# Mutating a minibinder against Vibrio YscW

The target is the type III secretion system chaperone YscW from Vibrio.

Target sequence: MKKPLWSGLIFLVALSGCSQSISNSDFSKKSQAQVYGWISIDDYFSPVATRVEVDMCQVINNQCLTSAAQEYKGIQLPIQYSFLISPLQAGDGSMKIRARLLDKGNVVAQSLVEYHFEPGEMRVDIVLSSVKN

Starting binder sequence: SLEEALEEIRRELEEAIEEMKGFPPEYKRIWRKGARNQVAMAEEDLREMRESGEVEEEEVELFAEYLAALRDHLAGLERLVAEDDAAAAQ

The two are predicted to dock like this:
């Protein structure tokens, strides 16, 4: 599809594209991290199979600047997630994983977990907490 | 193929530099740290490939082109950060 040029969010798309190409290539496989785990929620009252958004991000000026993202639709928790992360995506190596459960477009539960980049496999399980409003 | 992957990587790295011109300075500096690490790891990998003698010369040459693309990207980032530093000094 045609790439839009209309928003302040465009910079996330291009950076994700080049990071993904490097992460998926044979050139960088010795230096990659695979981050995987389960996303669950302690609250048994998650009544609608909706959408889970998972972001690997840097936190700058209290913003989550996404380096990699995945989305899971039509599912019921718990689910598994997985990322391939290159050193380029990791910056200084201090990252966060943000997981959000959405119901009808509203964030109803979330979690922000510390992750420090390290080549190889690392399991990081995430337990979501309900967002009170 | 490896050649196709290299061309895609090169093109996307160039596009990323253009987009980063509008990014907050702090984000560019963090991306530069990642690029420095990526370059350092690729340099070590290339050294190991050459010292082993077990990798076909054509593959070594493609890897060297990949490293050159990463170095060009890092150089672009260094220029962007230098521009930010100069602007902050005004």
């Amino acid at each position: 599809m045609k790439k839009p040029l209309w928003s302040g969010l465009i910079f996330l798309v291009a950076l994700s594209g080049c990071s993904q190409s490097i992460s998926n290539s044979d050139f960088s496989k010795k230096s990659q991290a695979q981050v995987y785990g389960w996303i669950s929620i302690d609250d048994y009252f998650s009544p609608v199979a909706t959408r889970v958004e998972v972001d690997m991000c840097q936190v700058i000026n209290n913003q989550c600047l996404t380096s990699a993202a995945q989305e899971y639709k039509g599912i019921q928790l718990p689910i598994q997630y997985s990322f391939l992360i290159s050193p380029l995506q990791a910056g200084d190596g201090s990252m966060k994983i943000r997981a959000r459960l959405l119901d009808k477009g509203n964030v109803v539960a979330q979690s922000l977990v510390e992750y420090h980049f390290e080549p190889g496999e690392m399991r990081v399980d995430i337990v979501l907490s309900s967002v009170k409003n | 193929s490896l050649e196709e992957a290299l061309e895609e990587i090169r093109r996307e790295l160039e596009e990323a530099i253009e987009e980063m011109k509008g990014f907050p300075p702090e984000y560019k500096r963090i991306w530069r740290k990642g690029a420095r690490n990526q370059v350092a790891m690729a340099e070590e990998d290339l050294r190991e490939m050459r010292e082993s003698g077990e990798v076909e010369e054509e593959e070594v040459e493609l890897f060297a082109e990949y490293l050159a693309a990463l170095r060009d990207h890092l150089a672009g980032l260094e220029r962007l950060v230098a521009e930010d530093d100069a602007a902050a000094a005004q």

All structures and binding outcomes here are computed predictions, not assay measurements.

## Trial 1: F23W and G34A

Binder F23, in a loop, rests against target F11 and L15, while G34 in helix 2 grazes target P87, L88 and G91. Scoring F23W with G34A suggests much poorer binding. No reliable pose emerges. Either larger side chain could crowd the interface, and the starting design remains the baseline.

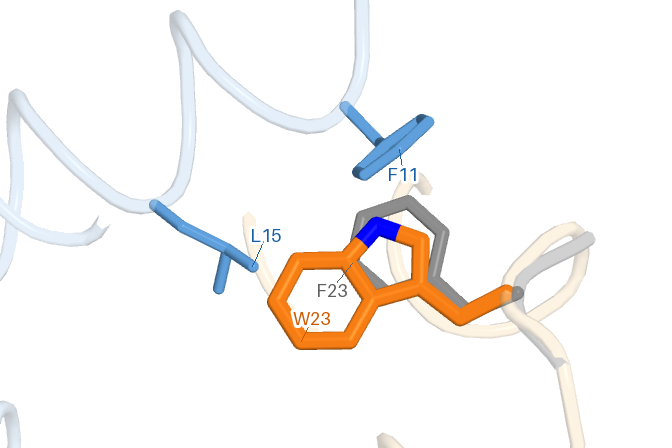
F23W with target F11 and L15; close-ups show old side chains in gray, new ones in orange and target residues in blue. Dashes in these pictures mark polar contacts in a single prediction; the text goes by what most predictions agree on, which may be fewer bonds.

## Trial 2: G34A, L62Q and Y66F

G34A now joins two mutations in helix 3, where Y66 packs against target F27 and L62 brushes it. The variant shows much poorer predicted binding, with no dependable placement. Both trials so far share G34A, making it a suspect, though neither isolates it.

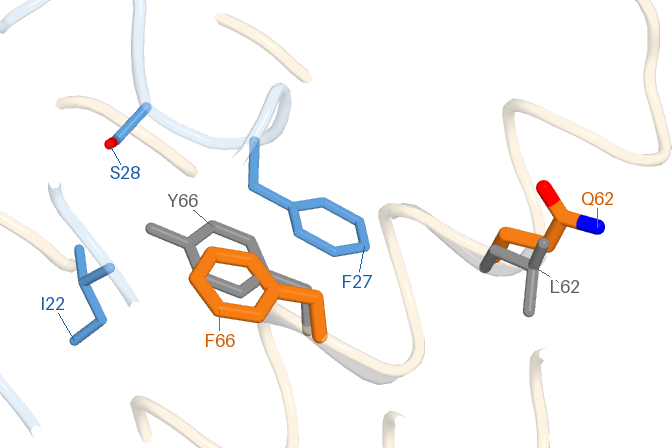
Y66F and L62Q with target I22, F27 and S28.

## Trial 3: Q38H

Q38 in helix 2 touches target P87 and hydrogen-bonds to the target's L88 backbone. In predicted binding, Q38H improves on the baseline and is carried forward. Histidine keeps the bond and also packs against L88, so its ring probably adds contact without sacrificing polarity.

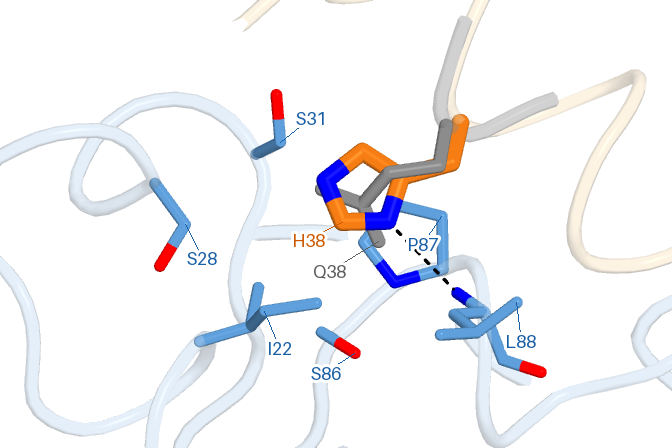
Q38H with target S86, P87 and L88.

## Trial 4: I30M and M41F

In helix 2, I30 contacts target Q58 and I60, and M41 contacts target S31 and P87. With I30M and M41F, modelled binding gets better, and both join the baseline. M30 also reaches target G91 and D92, while F41 adds target F117 and P119. Either extension could explain the gain.

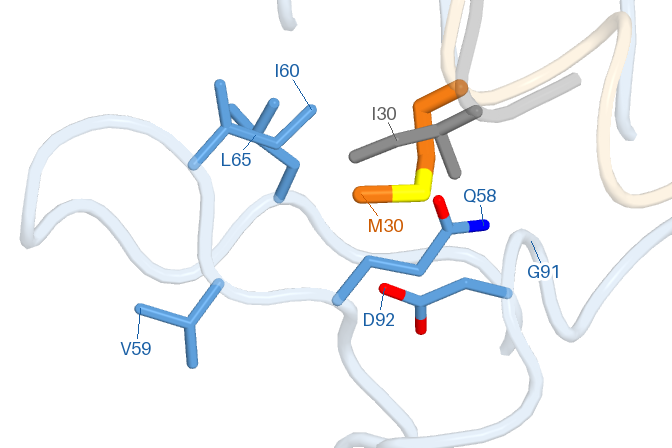
I30M with target Q58, I60, G91 and D92.

## Trial 5: E12T, E19D and E26Y

In helix 1, E12 touches target C18 and hydrogen-bonds to target S21, while E19 meets target A14. E26 in helix 2 lies against target I60 and bonds to target N61. My read on these mutations is a large predicted loss in affinity. The pose becomes uncertain, perhaps because polar contacts are disrupted.

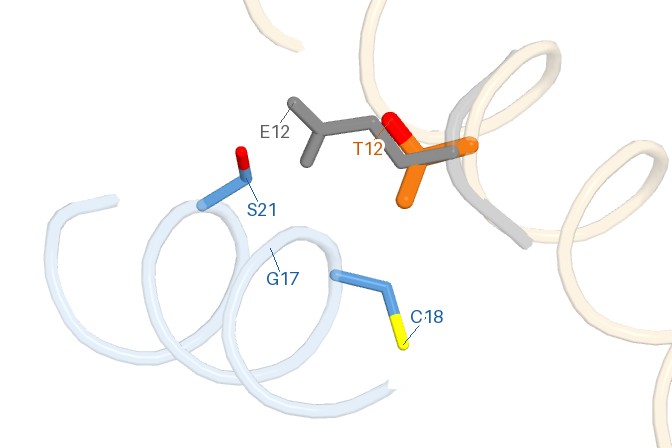
E12T with target G17, C18 and S21.

## Trial 6: E26S, K33H and H38M

These helix 2 residues contact target I60 and N61 (E26), D92 (K33), and P87 and L88 (H38). Scoring the trio suggests much poorer binding, and no clear pose results. Methionine cannot replace histidine's hydrogen bond to the backbone, but the other mutations may also contribute.

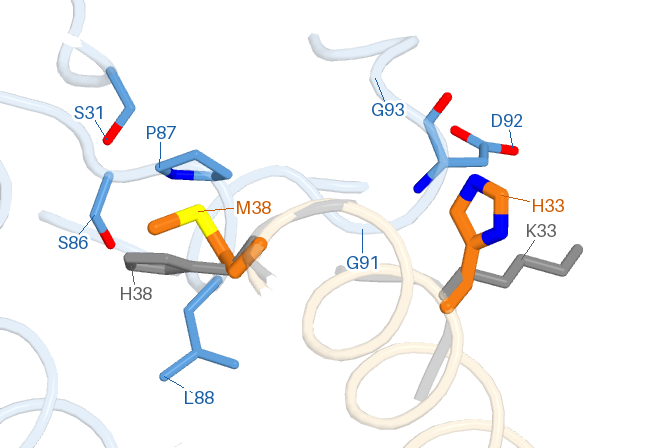
H38M and K33H with target P87, L88 and D92.

## Trial 7: F41H

F41 sits against target S31, P87, F117 and P119. The F41H variant shows much poorer computed binding. Histidine retains only S31 and P87, suggesting that this largely nonpolar patch prefers a hydrophobic side chain to a smaller, polar ring.

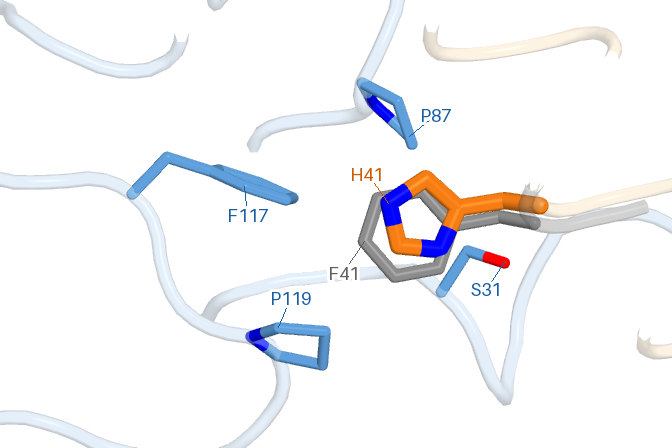
F41H with target S31, P87, F117 and P119.

## Trial 8: E12H and H73E

E12 contacts target C18 and S21, while H73 in helix 3 skims target L88. In predicted binding, E12H with H73E is a long step backward. No trustworthy pose forms. Losing E12's bond or placing a charge near leucine could be responsible.

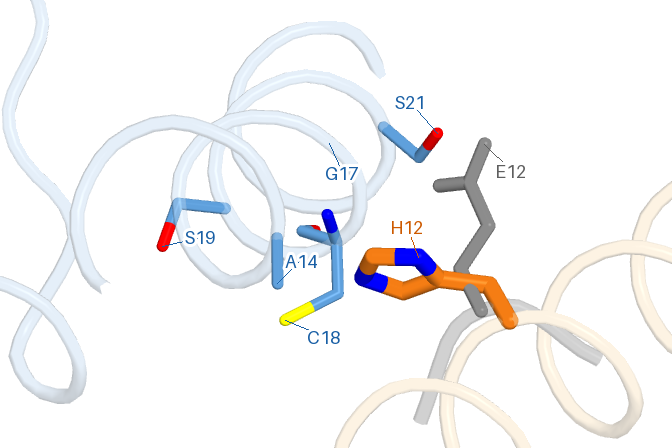
E12H with target C18, S19 and S21.

## Trial 9: Y66R

Y66 is among several binder residues gathered around target F27. With Y66R, modelled binding gets much worse, and the binder finds no convincing position. A flexible, charged arginine is probably a poor substitute for a ring in this hydrophobic cluster.

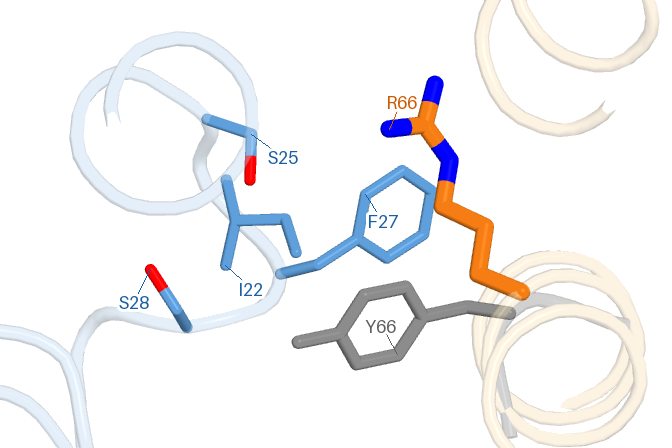
Y66R with target I22, F27 and S28.

## Trial 10: E19Y and H38Y

E19 touches target A14, and H38 bonds to the target's L88 backbone. I read the two tyrosines as a large predicted loss in affinity. Y19 still meets A14. Y38 gains packing against target I22 and S28 but loses the bond, which may matter more, although E19Y could share the blame.

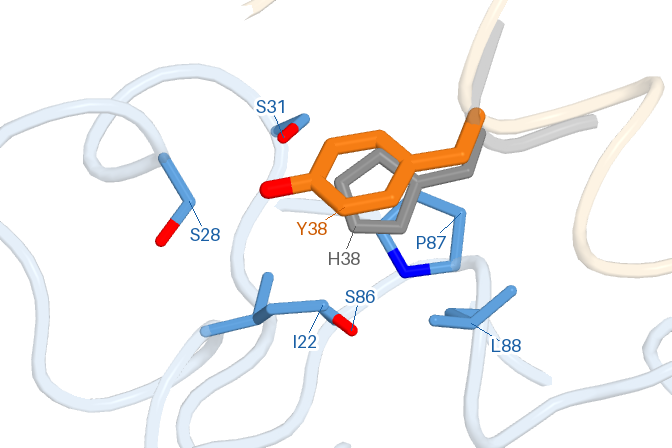
H38Y with target I22, S28, P87 and L88.

## Trial 11: L6K

L6 in helix 1 leans on target F27. Scoring L6K suggests much poorer binding. Lysine still touches F27, but binder I9 loses target S21, and binder M30 loses target G91 and D92. A charge in the hydrophobic cluster may unsettle the wider interface.

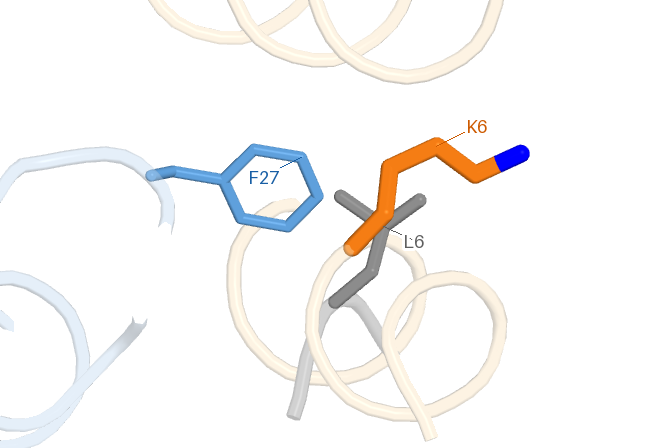
L6K with target F27.

## Trial 12: F23V, E26L and L70N

F23 contacts target F11 and L15, E26 contacts target I60 and N61, and L70 in helix 3 lies just within reach of target I22. The variant shows much poorer predicted binding and lacks a credible pose. Asparagine might destabilize the helix, but the causes cannot be separated.

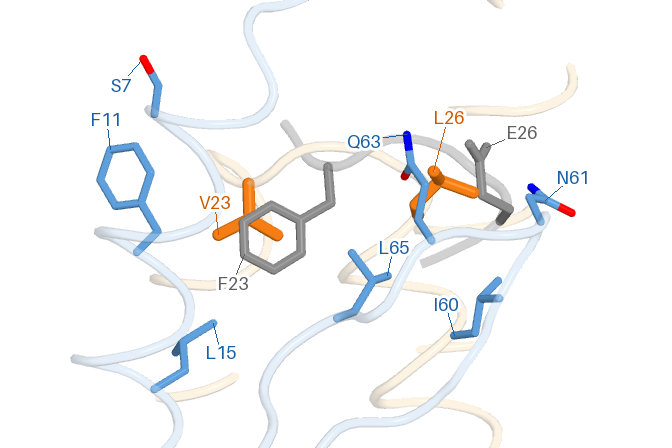
F23V and E26L with target F11, L15, I60 and N61.

## Trial 13: F23M, M30W and H38E

F23 meets target F11 and L15, M30 spans target Q58, I60, G91 and D92, and H38 holds target P87 and L88. In predicted binding, this combination is an improvement and becomes the baseline.

M23 makes no lasting target contact. W30 spreads across target Q58, S67, A90, G91, D92 and M95, hydrogen-bonding to D92 and the S94 backbone. E38 keeps the target L88 bond and adds bonds to target S28 and S86. The broad indole and the serine-friendly carboxylate plausibly help, though neither is tested alone.

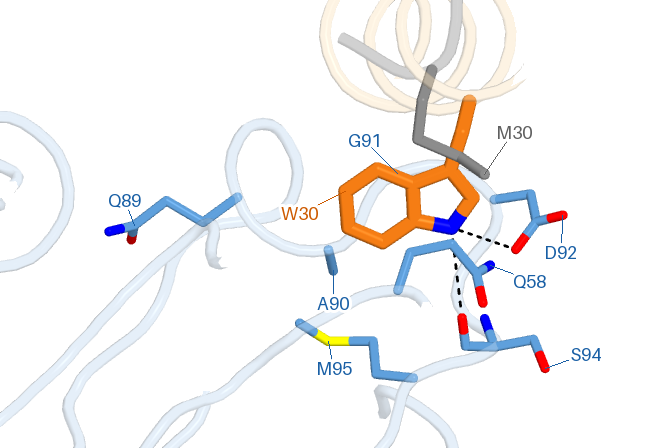
M30W with target Q58, D92, S94 and M95.

## Trial 14: Y27Q

Binder Y27 in helix 2 packs against target Q58, I60 and L65 and bonds to the target's T66 backbone. With Y27Q, computed binding gets worse. Glutamine keeps only L65, and binder W30 loses both hydrogen bonds. The shorter side chain may be unable to reach the target strand's backbone.

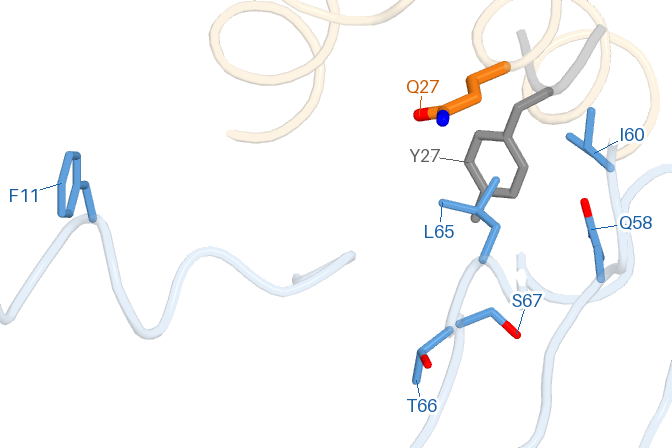
Y27Q with target Q58, I60, L65 and T66.

## Trial 15: E15K, M23I and E38D

Binder E15 and M23 have no persistent target contacts, whereas E38 bonds to target S28, S86 and L88. My read is a large predicted loss in affinity, with the pose unresolved. Aspartate may be too short for those bonds, though the other mutations could affect the binder's fold.

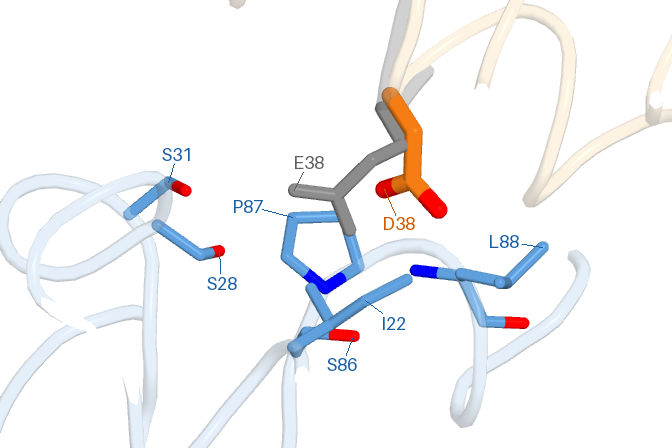
E38D with target S28, S86 and L88.

## Trial 16: E12A

E12 now hydrogen-bonds to both the side chain and backbone of target S21. Scoring E12A suggests poorer binding. Alanine only packs against target C18, which apparently cannot make up for those bonds.

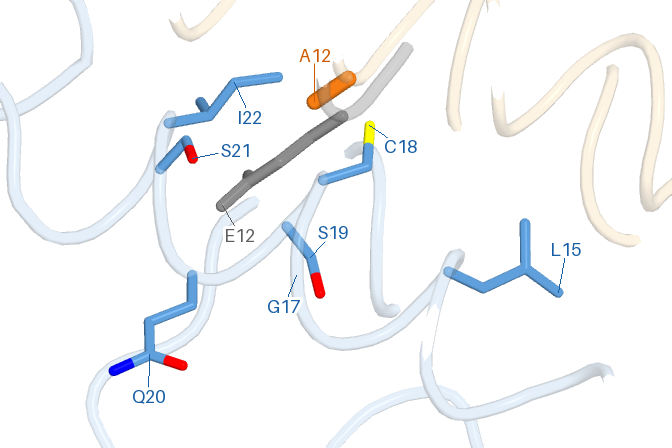
E12A with target C18 and S21.

## Trial 17: G34A

G34 now forms a backbone-to-backbone hydrogen bond with target G91. The G34A variant shows much poorer predicted binding and no settled pose. Such a close approach probably leaves no room for a methyl group, which may also explain trials 1 and 2.

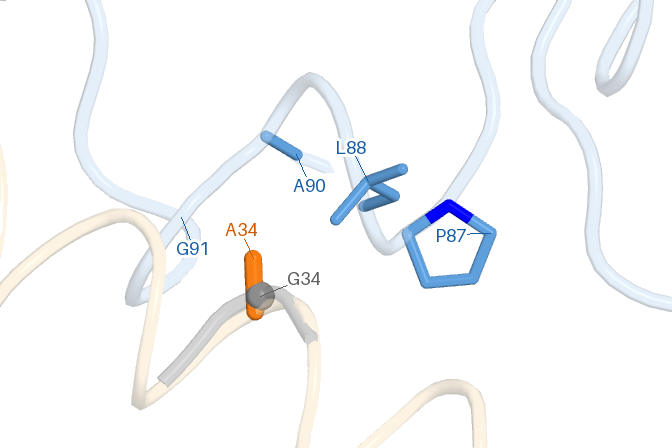
G34A with target P87, L88 and G91.

## Trial 18: Y27R and F41W

Y27 lies along target Q58, I60 and L65 and bonds to target T66, while F41 now touches only target S31 and P87. In predicted binding, Y27R with F41W is a step forward, and both enter the baseline. The pose shifts: R27 bonds to the backbones of target L65 and T66, and W41 regains target P119. Arginine's reach, tryptophan's breadth or both may account for the gain.

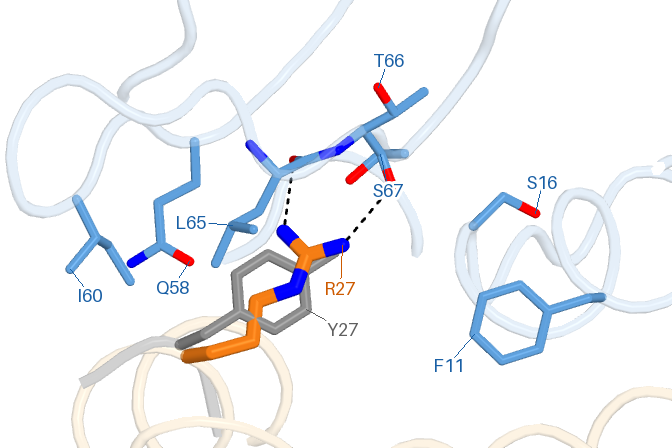
Y27R with target L65, T66 and S67.

## Trial 19: K33R and E38W

K33 rests on target G91 and D92, and E38 bonds to target S86 and L88. With K33R and E38W, modelled binding gets much worse, leaving no reliable pose. Tryptophan may be too bulky for this polar site, though K33R is not ruled out.

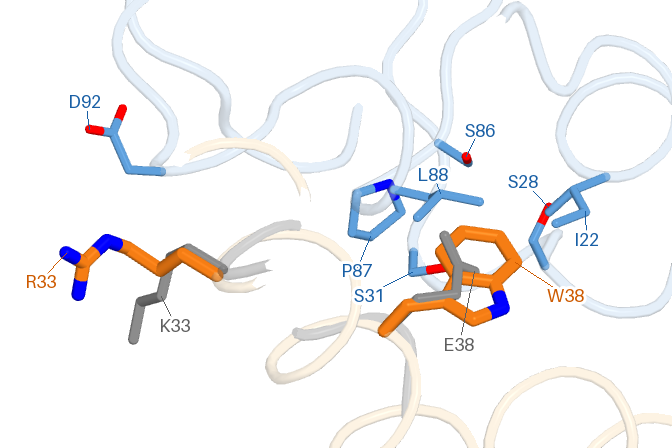
E38W and K33R with target S86, L88 and D92.

## What this target wants

The best design comes from trial 18 and carries F23M, Y27R, I30W, Q38E and M41W. Its interface is confidently modelled, and its predicted binding is far better than the starting design's.

Final binder sequence: SLEEALEEIRRELEEAIEEMKGMPPERKRWWRKGARNEVAWAEEDLREMRESGEVEEEEVELFAEYLAALRDHLAGLERLVAEDDAAAAQ

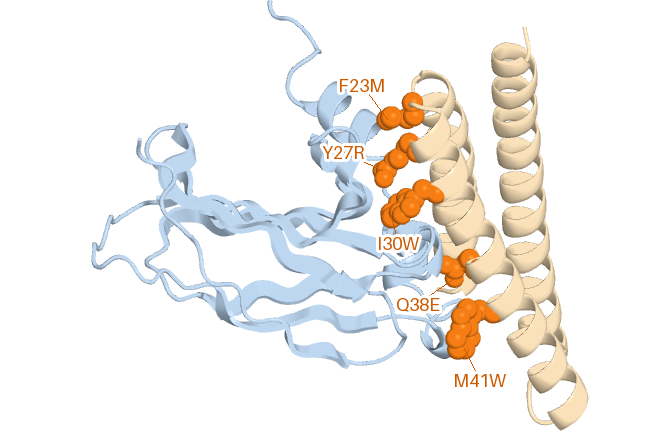
The final complex, with the target pale blue, the binder pale orange and side chains that differ from the start as orange spheres.

The predictions favor an interface centered on binder helix 2. Position 27 suits a long hydrogen-bond donor that reaches the target's T66 backbone, and position 30 accommodates tryptophan beside target D92 and M95. Position 34 favors glycine. Position 38 suits a polar residue that keeps the bond to target L88, and position 41 a large hydrophobic ring over target P87 and P119. The evidence for R27, W30, E38 and W41 comes from combined mutations.

On the flanking helices, the predictions favor E12 bonding to target S21, with binder L2, L6, I9, F63 and Y66 enclosing target F27. They disfavor positive charge at 6 or 66, alanine at 12 or 34, glutamine at 27 and histidine at 41.